A flexible loop rich in glycine and alanine offers a binder little to hold beyond exposed backbone and a few nonpolar side chains, and here it is flanked by charged residues that are costly to pull out of water. That is the problem posed by this site on a transcriptional coactivator p15/PC4 family protein from an unclassified Methylobacterium.

The target's sequence: MSAPTLIATVPKNNTEEIRVSLTTFNGFDLVDIRTFARLIGAGGEPMPTKRGICLGRDRLPDLIQALIQAQEGGASC

The starting binder, a 122-residue nanobody: QWQLVESGGGLVQAGGSLRLSCTASGFIFSEALLGWYRQTAGNEREWVAFINYLGETQYADSVKGRFTISRDNAKNTVYLQMNSLKPEDTAVYYCAAQALEGPGSIRPKHYWGQGTPVTVSS

The predicted pose of the binder on its target:
């Protein structure tokens, strides 16, 4: 597995952020969307958690469409 | 119903070694972000070391090369091996975790141990 390429970081809360990364595994192009975390009061860098998803980039258009629907078609909060 | 219980603290001569242990229950240990902090009198707690679910580690600059954090998921235990101890390492050492409480939990919680004192004499 080659080193992931960080694409974006989305703030989540004081101790967590979501990172979107690209990687290749066994010839498959993958996107990883994962929570990175640090402990309260930490001086260290966020570290990856088990909370995330990894999917083929060929499925990414469907996920994007679903996220657009969630952004536009969800109930107002 | 959760617990973090530190042990292994005590009095040691400068240059010596100690191994701290922290045994956990009441949350999903194998997925936890685990760490050690320390606190000296009159100061805020300071971060010492972290270890994630993959065993990847980070250390504060003041302890790099001397301290090693590790985990044993079978024993629900995180360790801090402290070598080449200095008087300035004297502190109360705390175990900490960020983890889900159990199946069905979606928001992680932060947990603290009671602390174990370490004194390094010159």
């Amino acid at each position: 597995m080659s080193a992931p390429t960080l694409i974006a970081t989305v703030p989540k809360n004081n101790t967590e952020e979501i990172r979107v990364s690209l990687t290749t595994f066994n010839g498959f192009d993958l996107v990883d969307i994962r929570t990175f975390a640090r402990l309260i009061g930490a001086g260290g860098e966020p570290m990856p958690t088990k909370r995330g998803i990894c999917l083929g980039r060929d499925r990414l258009p469907d996920l994007i469409q679903a996220l657009i629907q969630a952004q536009e078609g969800g109930a107002s909060c | 119903q959760w617990q973090l219980v530190e042990s292994g603290g005590g009095l040691v001569q400068a240059g010596g070694s100690l191994r701290l242990s922290c045994t956990a229950s009441g949350f999903i240990f194998s997925e936890a972000l685990l760490g050690w902090y320390r606190q000296t009198a009159g100061n805020e707690r300071e971060w010492v070391a972290f270890i994630n679910y993959l065993g990847e580690t980070q250390y504060a600059d003041s302890v790099k090369g001397r301290f090693t954090i590790s985990r044993d998921n079978a024993k629900n235990t995180v360790y801090l091996q402290m070598n080449s101890l200095k008087p300035e390492d004297t502190a109360v050492y705390y175990c900490a975790a960020q983890a889900l409480e159990g199946p069905g939990s979606i928001r992680p919680k932060h947990y603290w141990g009671q602390g174990t004192p370490v004194t390094v004499s010159s």

All structures here are modeled, so every effect on binding is a prediction rather than a measurement. Numbering runs sequentially along each chain and follows no antibody scheme.

At the start, the binder's L33 in CDR1, framework Y37 and F50 in CDR2 gather around target L39. Other CDR2 residues follow the target from G44 to K50, while CDR3 meets target T15, E16 and I40. Each round applies one or more swaps to the reference, the best design so far, and swaps carry forward only if the variant improves on it.

Say we engineer N52L, Y53E and Q98N into the binder: is the prediction a gain, a loss or no real change in binding? A large loss. In the reference, N52 and Y53 hydrogen-bond to the backbone of target P48 and T49, respectively, while Q98 only grazes the site. The variant cannot be placed reliably. Plausibly, leucine forfeits a hydrogen bond and glutamate cannot replace the ring lying along target P48, T49 and K50.

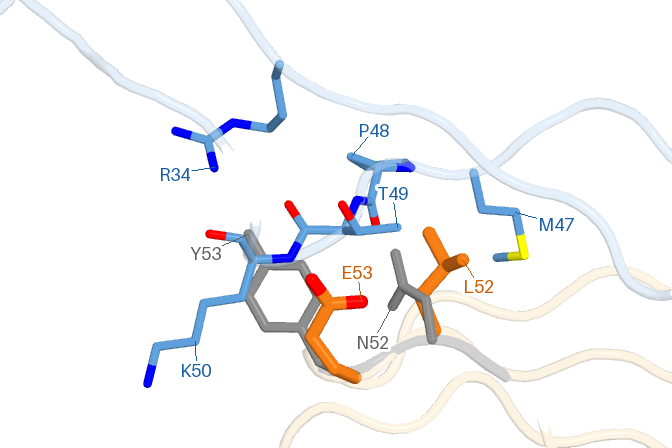
Y53E and N52L are laid onto the earlier pose near target M47, P48, T49 and K50, with old side chains gray, new ones orange and target residues blue. Each close-up shows one of several predicted models, with close polar atoms joined by dashes; only those that persist from model to model count as bonds in the text.

What impact do E31K, L33Q and Q58V have on binding strength? Predicted strength falls sharply. The reference has a salt bridge from E31 to target K50, L33 against target A37, R38 and L39, and a hydrogen bond from Q58 to the backbone of target E45. No dependable pose emerges for the variant. Charge repulsion and a polar group on a nonpolar patch are both possible causes.

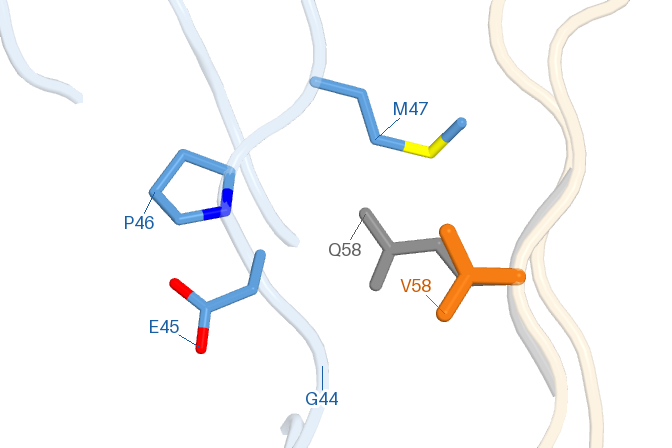
Q58V is laid onto the earlier pose beside target G44, E45, P46 and M47.

Is binding lost with L33Y, N52Y and Q58Y? Yes, predicted binding declines steeply. All three original side chains already rest on the target, with N52 and Q58 sharing target M47. The variant's position is uncertain, but three bulky rings may simply not fit.

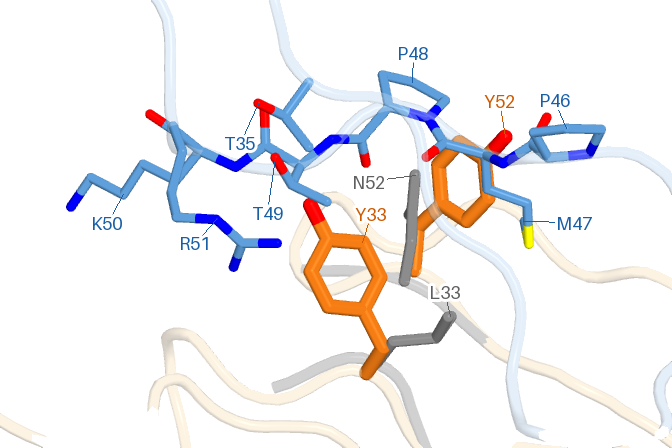
L33Y and N52Y are laid onto the earlier pose near target T35 and the stretch from P46 to R51.

Could Y53F, Q58N and L100Y boost affinity for the target? Yes, they are predicted to, and all three enter the reference. F53 still lies along target P48, T49 and K50, though without tyrosine's hydrogen bond, and N58 gives up packing but keeps the bond to target E45. Where L100 only brushes target R51, Y100 rests on it and hydrogen-bonds to target K12 and E16. The binder's S105 backbone also gains a bond to that arginine. These CDR3 contacts are an appealing explanation, though no swap is tested alone here.

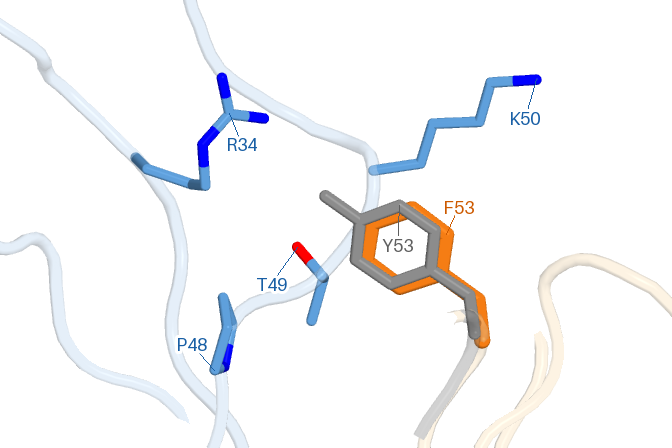
Y53F is shown with target R34, P48, T49 and K50.

Is the G35A, E56A and S105Y variant a stronger or weaker binder than the reference? Much weaker, by prediction. G35 and E56 hardly reach the target beforehand, and S105 bonds to target R51 through its backbone. Afterward there is no trustworthy pose, and the old contacts do not explain so large a drop.

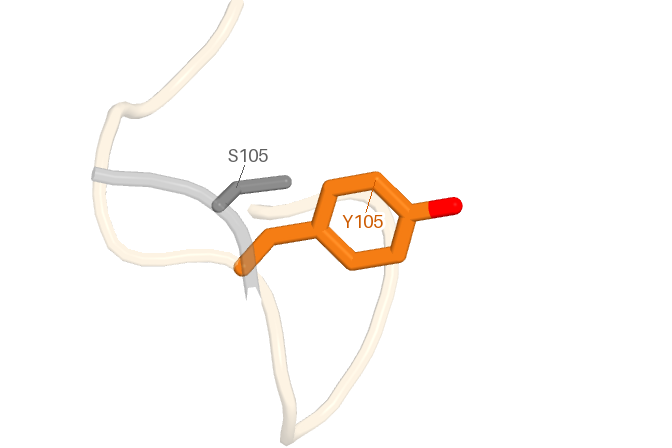
S105Y is shown with no target residue close enough to draw.

Say we introduce I106P alone: gain, loss or no real change? No real change in modeled binding, so the reference stands. Isoleucine skims target K12 and E16, and proline skims only K12, suggesting that little depends on this CDR3 side chain.

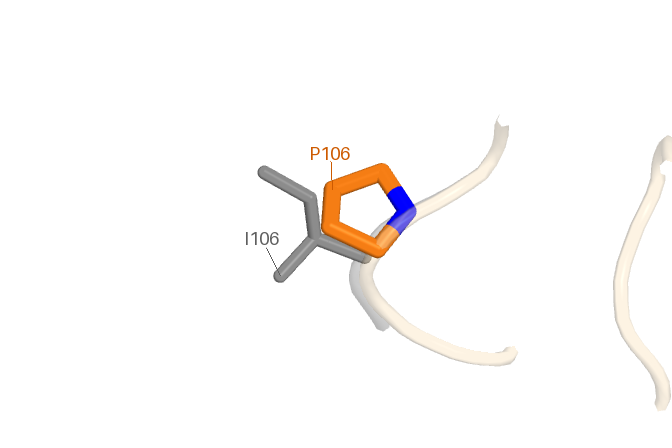
I106P is shown with no target residue within drawing distance.

How does F50M affect binding strength? Predicted strength increases, and M50 joins the reference. Methionine touches the same target residues as phenylalanine: R38, L39, A42 and M47. The contacts alone therefore do not explain the gain, although a flexible chain may settle against this loop more easily than a rigid ring.

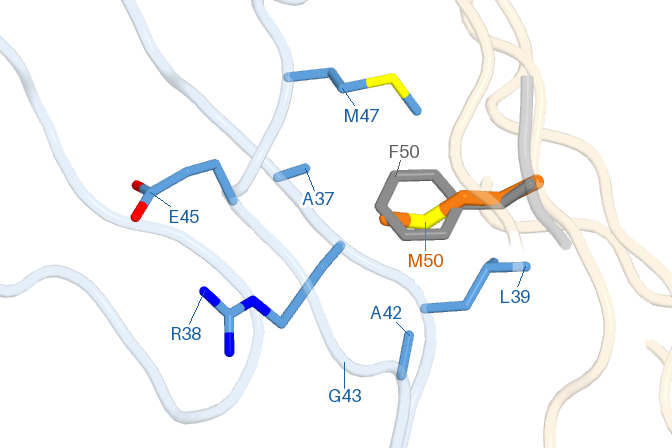
F50M is shown among target R38, L39, A42 and M47.

Is binding lost with I51P, N58F and H110Y? Yes, a large decline is predicted. In the reference, I51 scarcely meets target M47, N58 bonds to the backbone of target E45, and H110 sits against target T15 and I40. The variant finds no convincing placement. Proline could distort the start of CDR2, phenylalanine cannot make asparagine's bond, and tyrosine may crowd histidine's space.

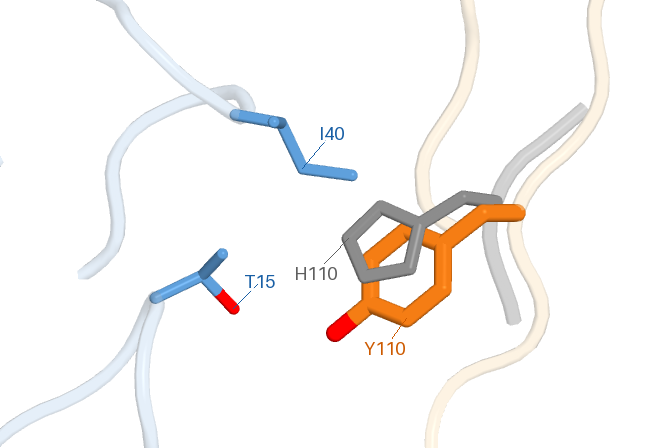
H110Y is laid onto the earlier pose beside target T15 and I40.

Could M50F, F53Y and Y100G raise affinity? No, they are expected to reduce it. F50 keeps methionine's partners and Y53 regains its bond to target T49, but G100 has no stable contact to replace those with target K12, E16 and R51. Elsewhere, the I106 backbone gains a bond to target N13, while S105 loses its bond and Y37 its packing on target I40. Both the return to F50 and the missing ring at 100 probably contribute.

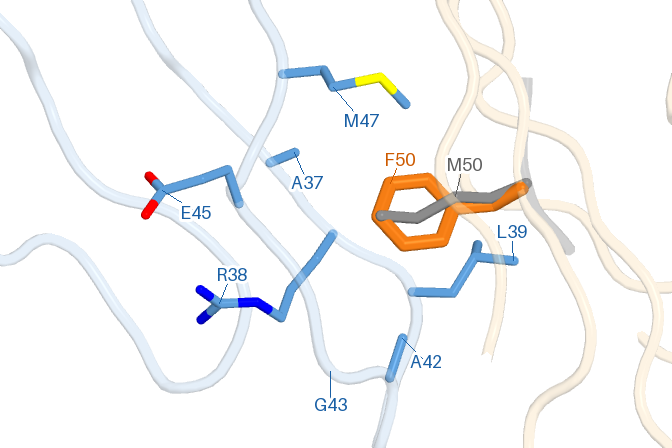
M50F is shown with target R38, L39, A42 and M47.

Do E31D, N52M and Y100W make a stronger or weaker binder than the reference? A far weaker one is predicted. Each swap alters a polar link: E31 to target K50, N52 to the backbone of target P48, and Y100 to target K12 and E16. With no reliable pose for the variant, one can only infer that aspartate may fall short, or that the missing amide and hydroxyl matter.

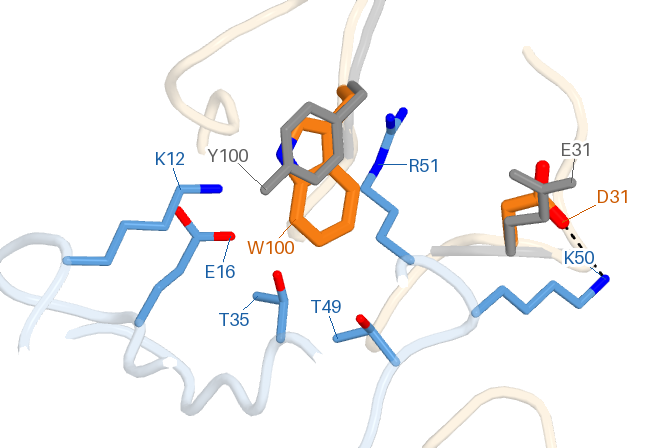
Y100W and E31D are shown with target K12, E16, K50 and R51.

Say we build in M50F, A99V and S105D: gain, loss or no real change? A loss in computed binding. Position 99 has no lasting target contact either way, and D105 keeps serine's backbone bond to target R51. Y100 gains packing on target E16, while H110 loses it on target T15. F50 retains the same partners, but it has already fared worse than methionine and may account for the result.

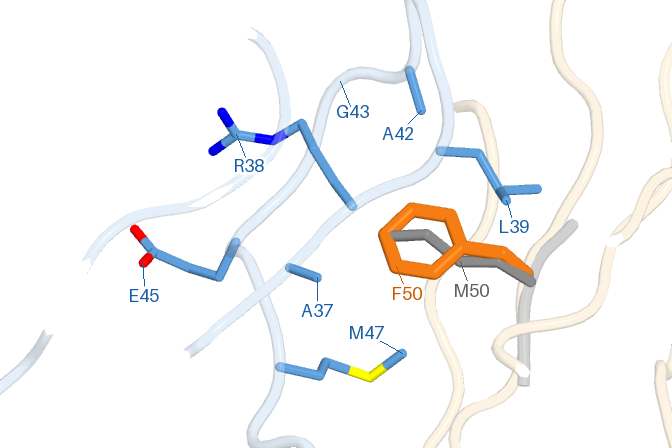
M50F is shown against the target stretch that includes R38, L39, A42 and M47.

What does E56Q do to binding strength? Predicted strength is essentially unaffected, and the swap is not kept. Glutamate grazes target M47 and P48, whereas glutamine settles onto P48. An added contact need not mean a better design.

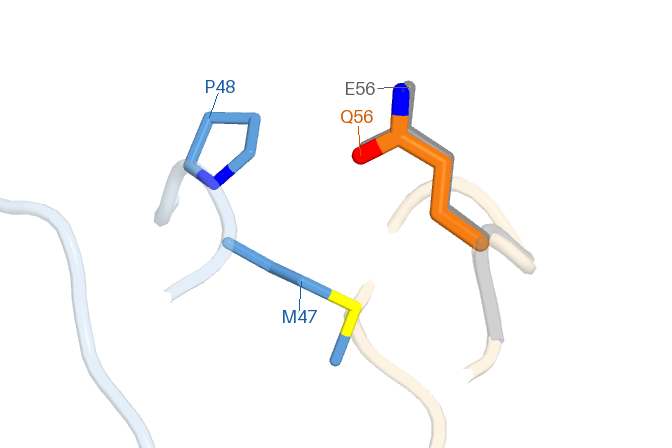
E56Q is shown beside target M47 and P48.

Is binding lost with M50V, F53D and N58I? Yes, modeled binding declines. V50 no longer reaches target R38 or A42, D53 leaves target P48 but bonds to the backbone of target K50, and I58 trades its bond to target E45 for packing on target M47. The binder's L54 moves onto target P48, T49 and K50, yet E31 loses its salt bridge and Y37 its packing on target I40. The new contacts apparently fail to repay the losses.

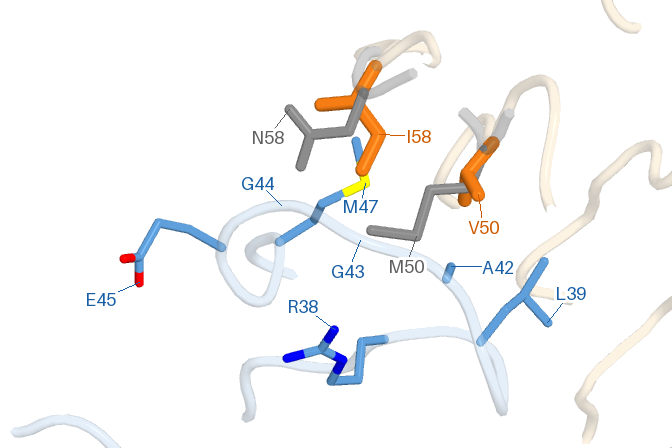
M50V and N58I are shown with target R38, L39, A42, E45 and M47.

Could N58Q boost affinity? No, predicted binding stays level, and N58 remains. Glutamine keeps the bond to the backbone of target E45 and adds packing on target G44, E45 and M47, while Y37 loses packing on target I40. Either amide seems adequate, perhaps because both supply the hydrogen bond.

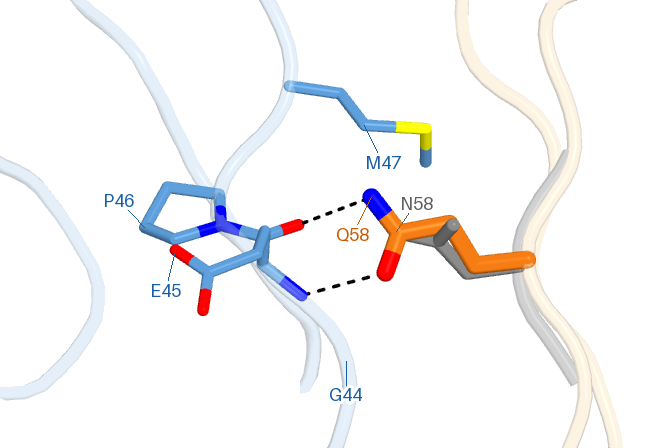
N58Q is shown beside target G44, E45, P46 and M47.

Is the M50D, Y100M and P108W variant stronger or weaker than the reference? Weaker, in the prediction. D50 keeps only target M47 from methionine's partners, and M100 holds none of tyrosine's. Position 108 shifts from target E16 to target R51, and H110 picks up target L39. Thinner contact at both 50 and 100 is a likely cause.

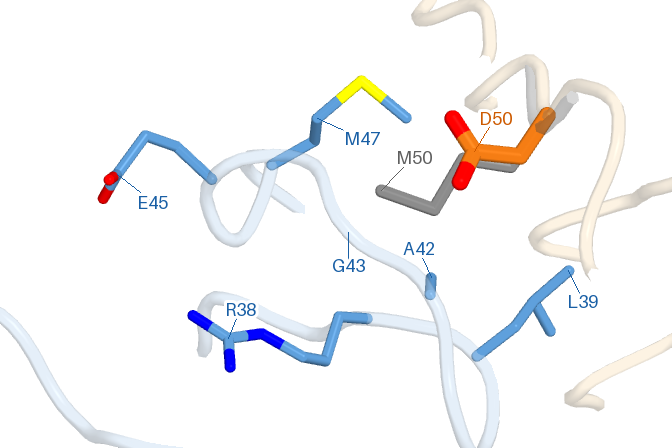
M50D is shown among target R38, L39, A42 and M47.

Say we combine M50F, Y100D and H110T: gain, loss or no real change? A large predicted loss. F50 keeps the usual partners. D100 forms a salt bridge with target R51 but lacks tyrosine's bonds to target K12 and E16, and the S105 backbone bond disappears. T110 leaves target T15 and scarcely reaches target I40. A new charge pair apparently cannot make up for all this.

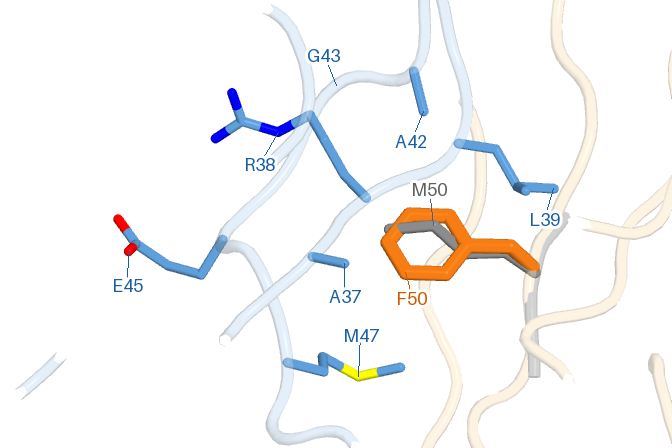
M50F is shown near target R38, L39, A42 and M47.

What is the impact of M50F, N58Q and H110N? Computed binding strength decreases greatly. F50 keeps its neighbors and Q58 adds packing, while N110 holds target I40 but loses target T15. New contacts from W47 to target G44 and from Q98 to the backbone of target R38 do not rescue it. Since F50 alone is a smaller setback and N58Q alone is neutral, suspicion falls on the loss of histidine, though the swaps may interact.

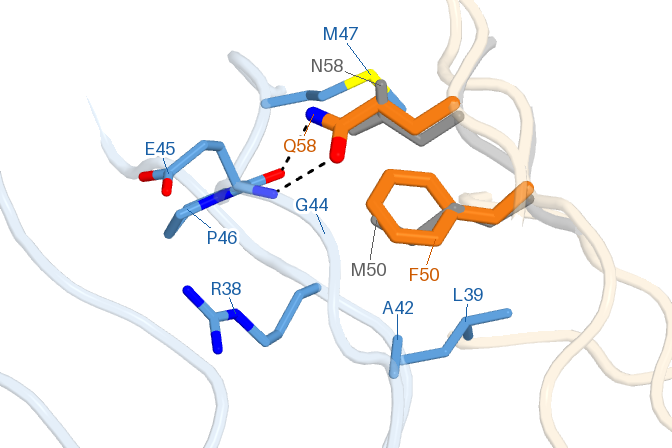
M50F and N58Q are shown with target R38, L39, G44, E45 and M47.

Is binding lost with M50E, E56Q and I106P? No, a gain is predicted, and all three swaps are kept. E50 gives up target A42 but still lies against target R38, L39 and M47, and it adds a hydrogen bond to the L39 backbone. Q56 rests on target P48, P106 skims target K12 as isoleucine does, and W47 gains contact with target L39. Glutamate may offer reach that aspartate lacks, together with a polar tip. The other two swaps are neutral singly, which points toward E50, but the gain belongs to the combination.

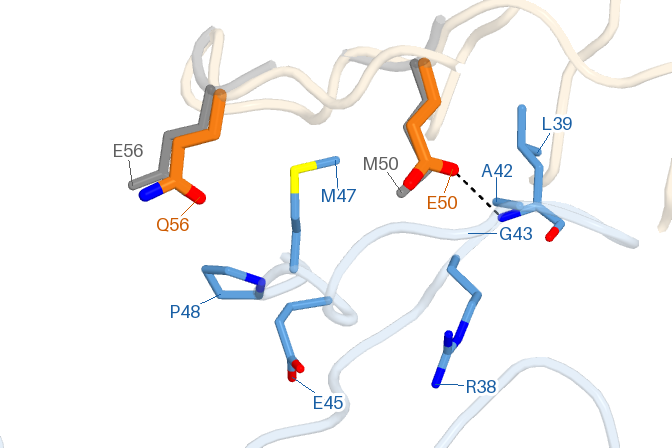
M50E and E56Q are shown with target R38, L39, M47 and P48.

This variant is the best overall and is predicted to bind far better than the start. It carries F50E, Y53F, E56Q, Q58N, L100Y and I106P.

Its sequence: QWQLVESGGGLVQAGGSLRLSCTASGFIFSEALLGWYRQTAGNEREWVAEINFLGQTNYADSVKGRFTISRDNAKNTVYLQMNSLKPEDTAVYYCAAQAYEGPGSPRPKHYWGQGTPVTVSS

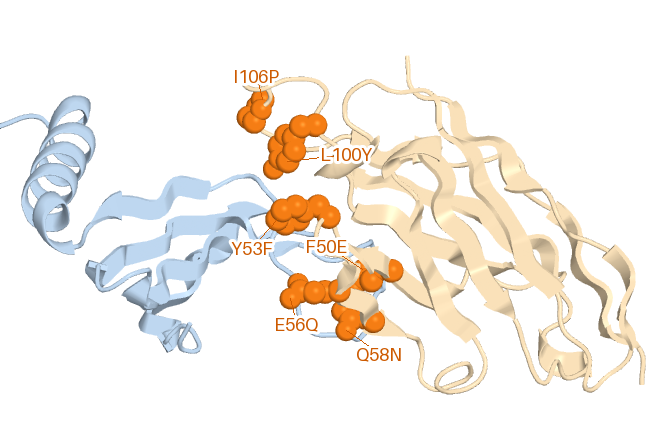
The whole final complex is shown with the target pale blue, the binder pale orange and the side chains that differ from the start as orange spheres.

The predictions favor a binder that surrounds target L39 and hydrogen-bonds to the loop's exposed backbone. The binder's L33, Y37 and W47 supply nonpolar and aromatic packing, while Y37, E50, N52 and N58 bond to the backbone of target I40, L39, P48 and E45, respectively. Position 50 does best with a long, flexible side chain: methionine or, alongside Q56 and P106, glutamate. Position 58 accepts either amide, and the leading designs keep asparagine at 52 and an aromatic ring at 53.

At the charged flanks, the favored arrangement pairs E31 with target K50 and sets Y100 on target R51, within bonding reach of target K12 and E16. The CDR3 backbone at G102, P103 and S105 also holds that arginine, Q98 bonds to target T15, and H110 spans target T15 and I40. Positions 56 and 106 tolerate glutamine and proline, respectively.

The predictions argue against a ring at 50. More tentatively, because these swaps come in groups, they also discourage short side chains at 50, a positive charge at 31, bulky or polar replacements for L33, acids at 53, loss of the amides at 52 and 58, and replacement of Y100 or H110.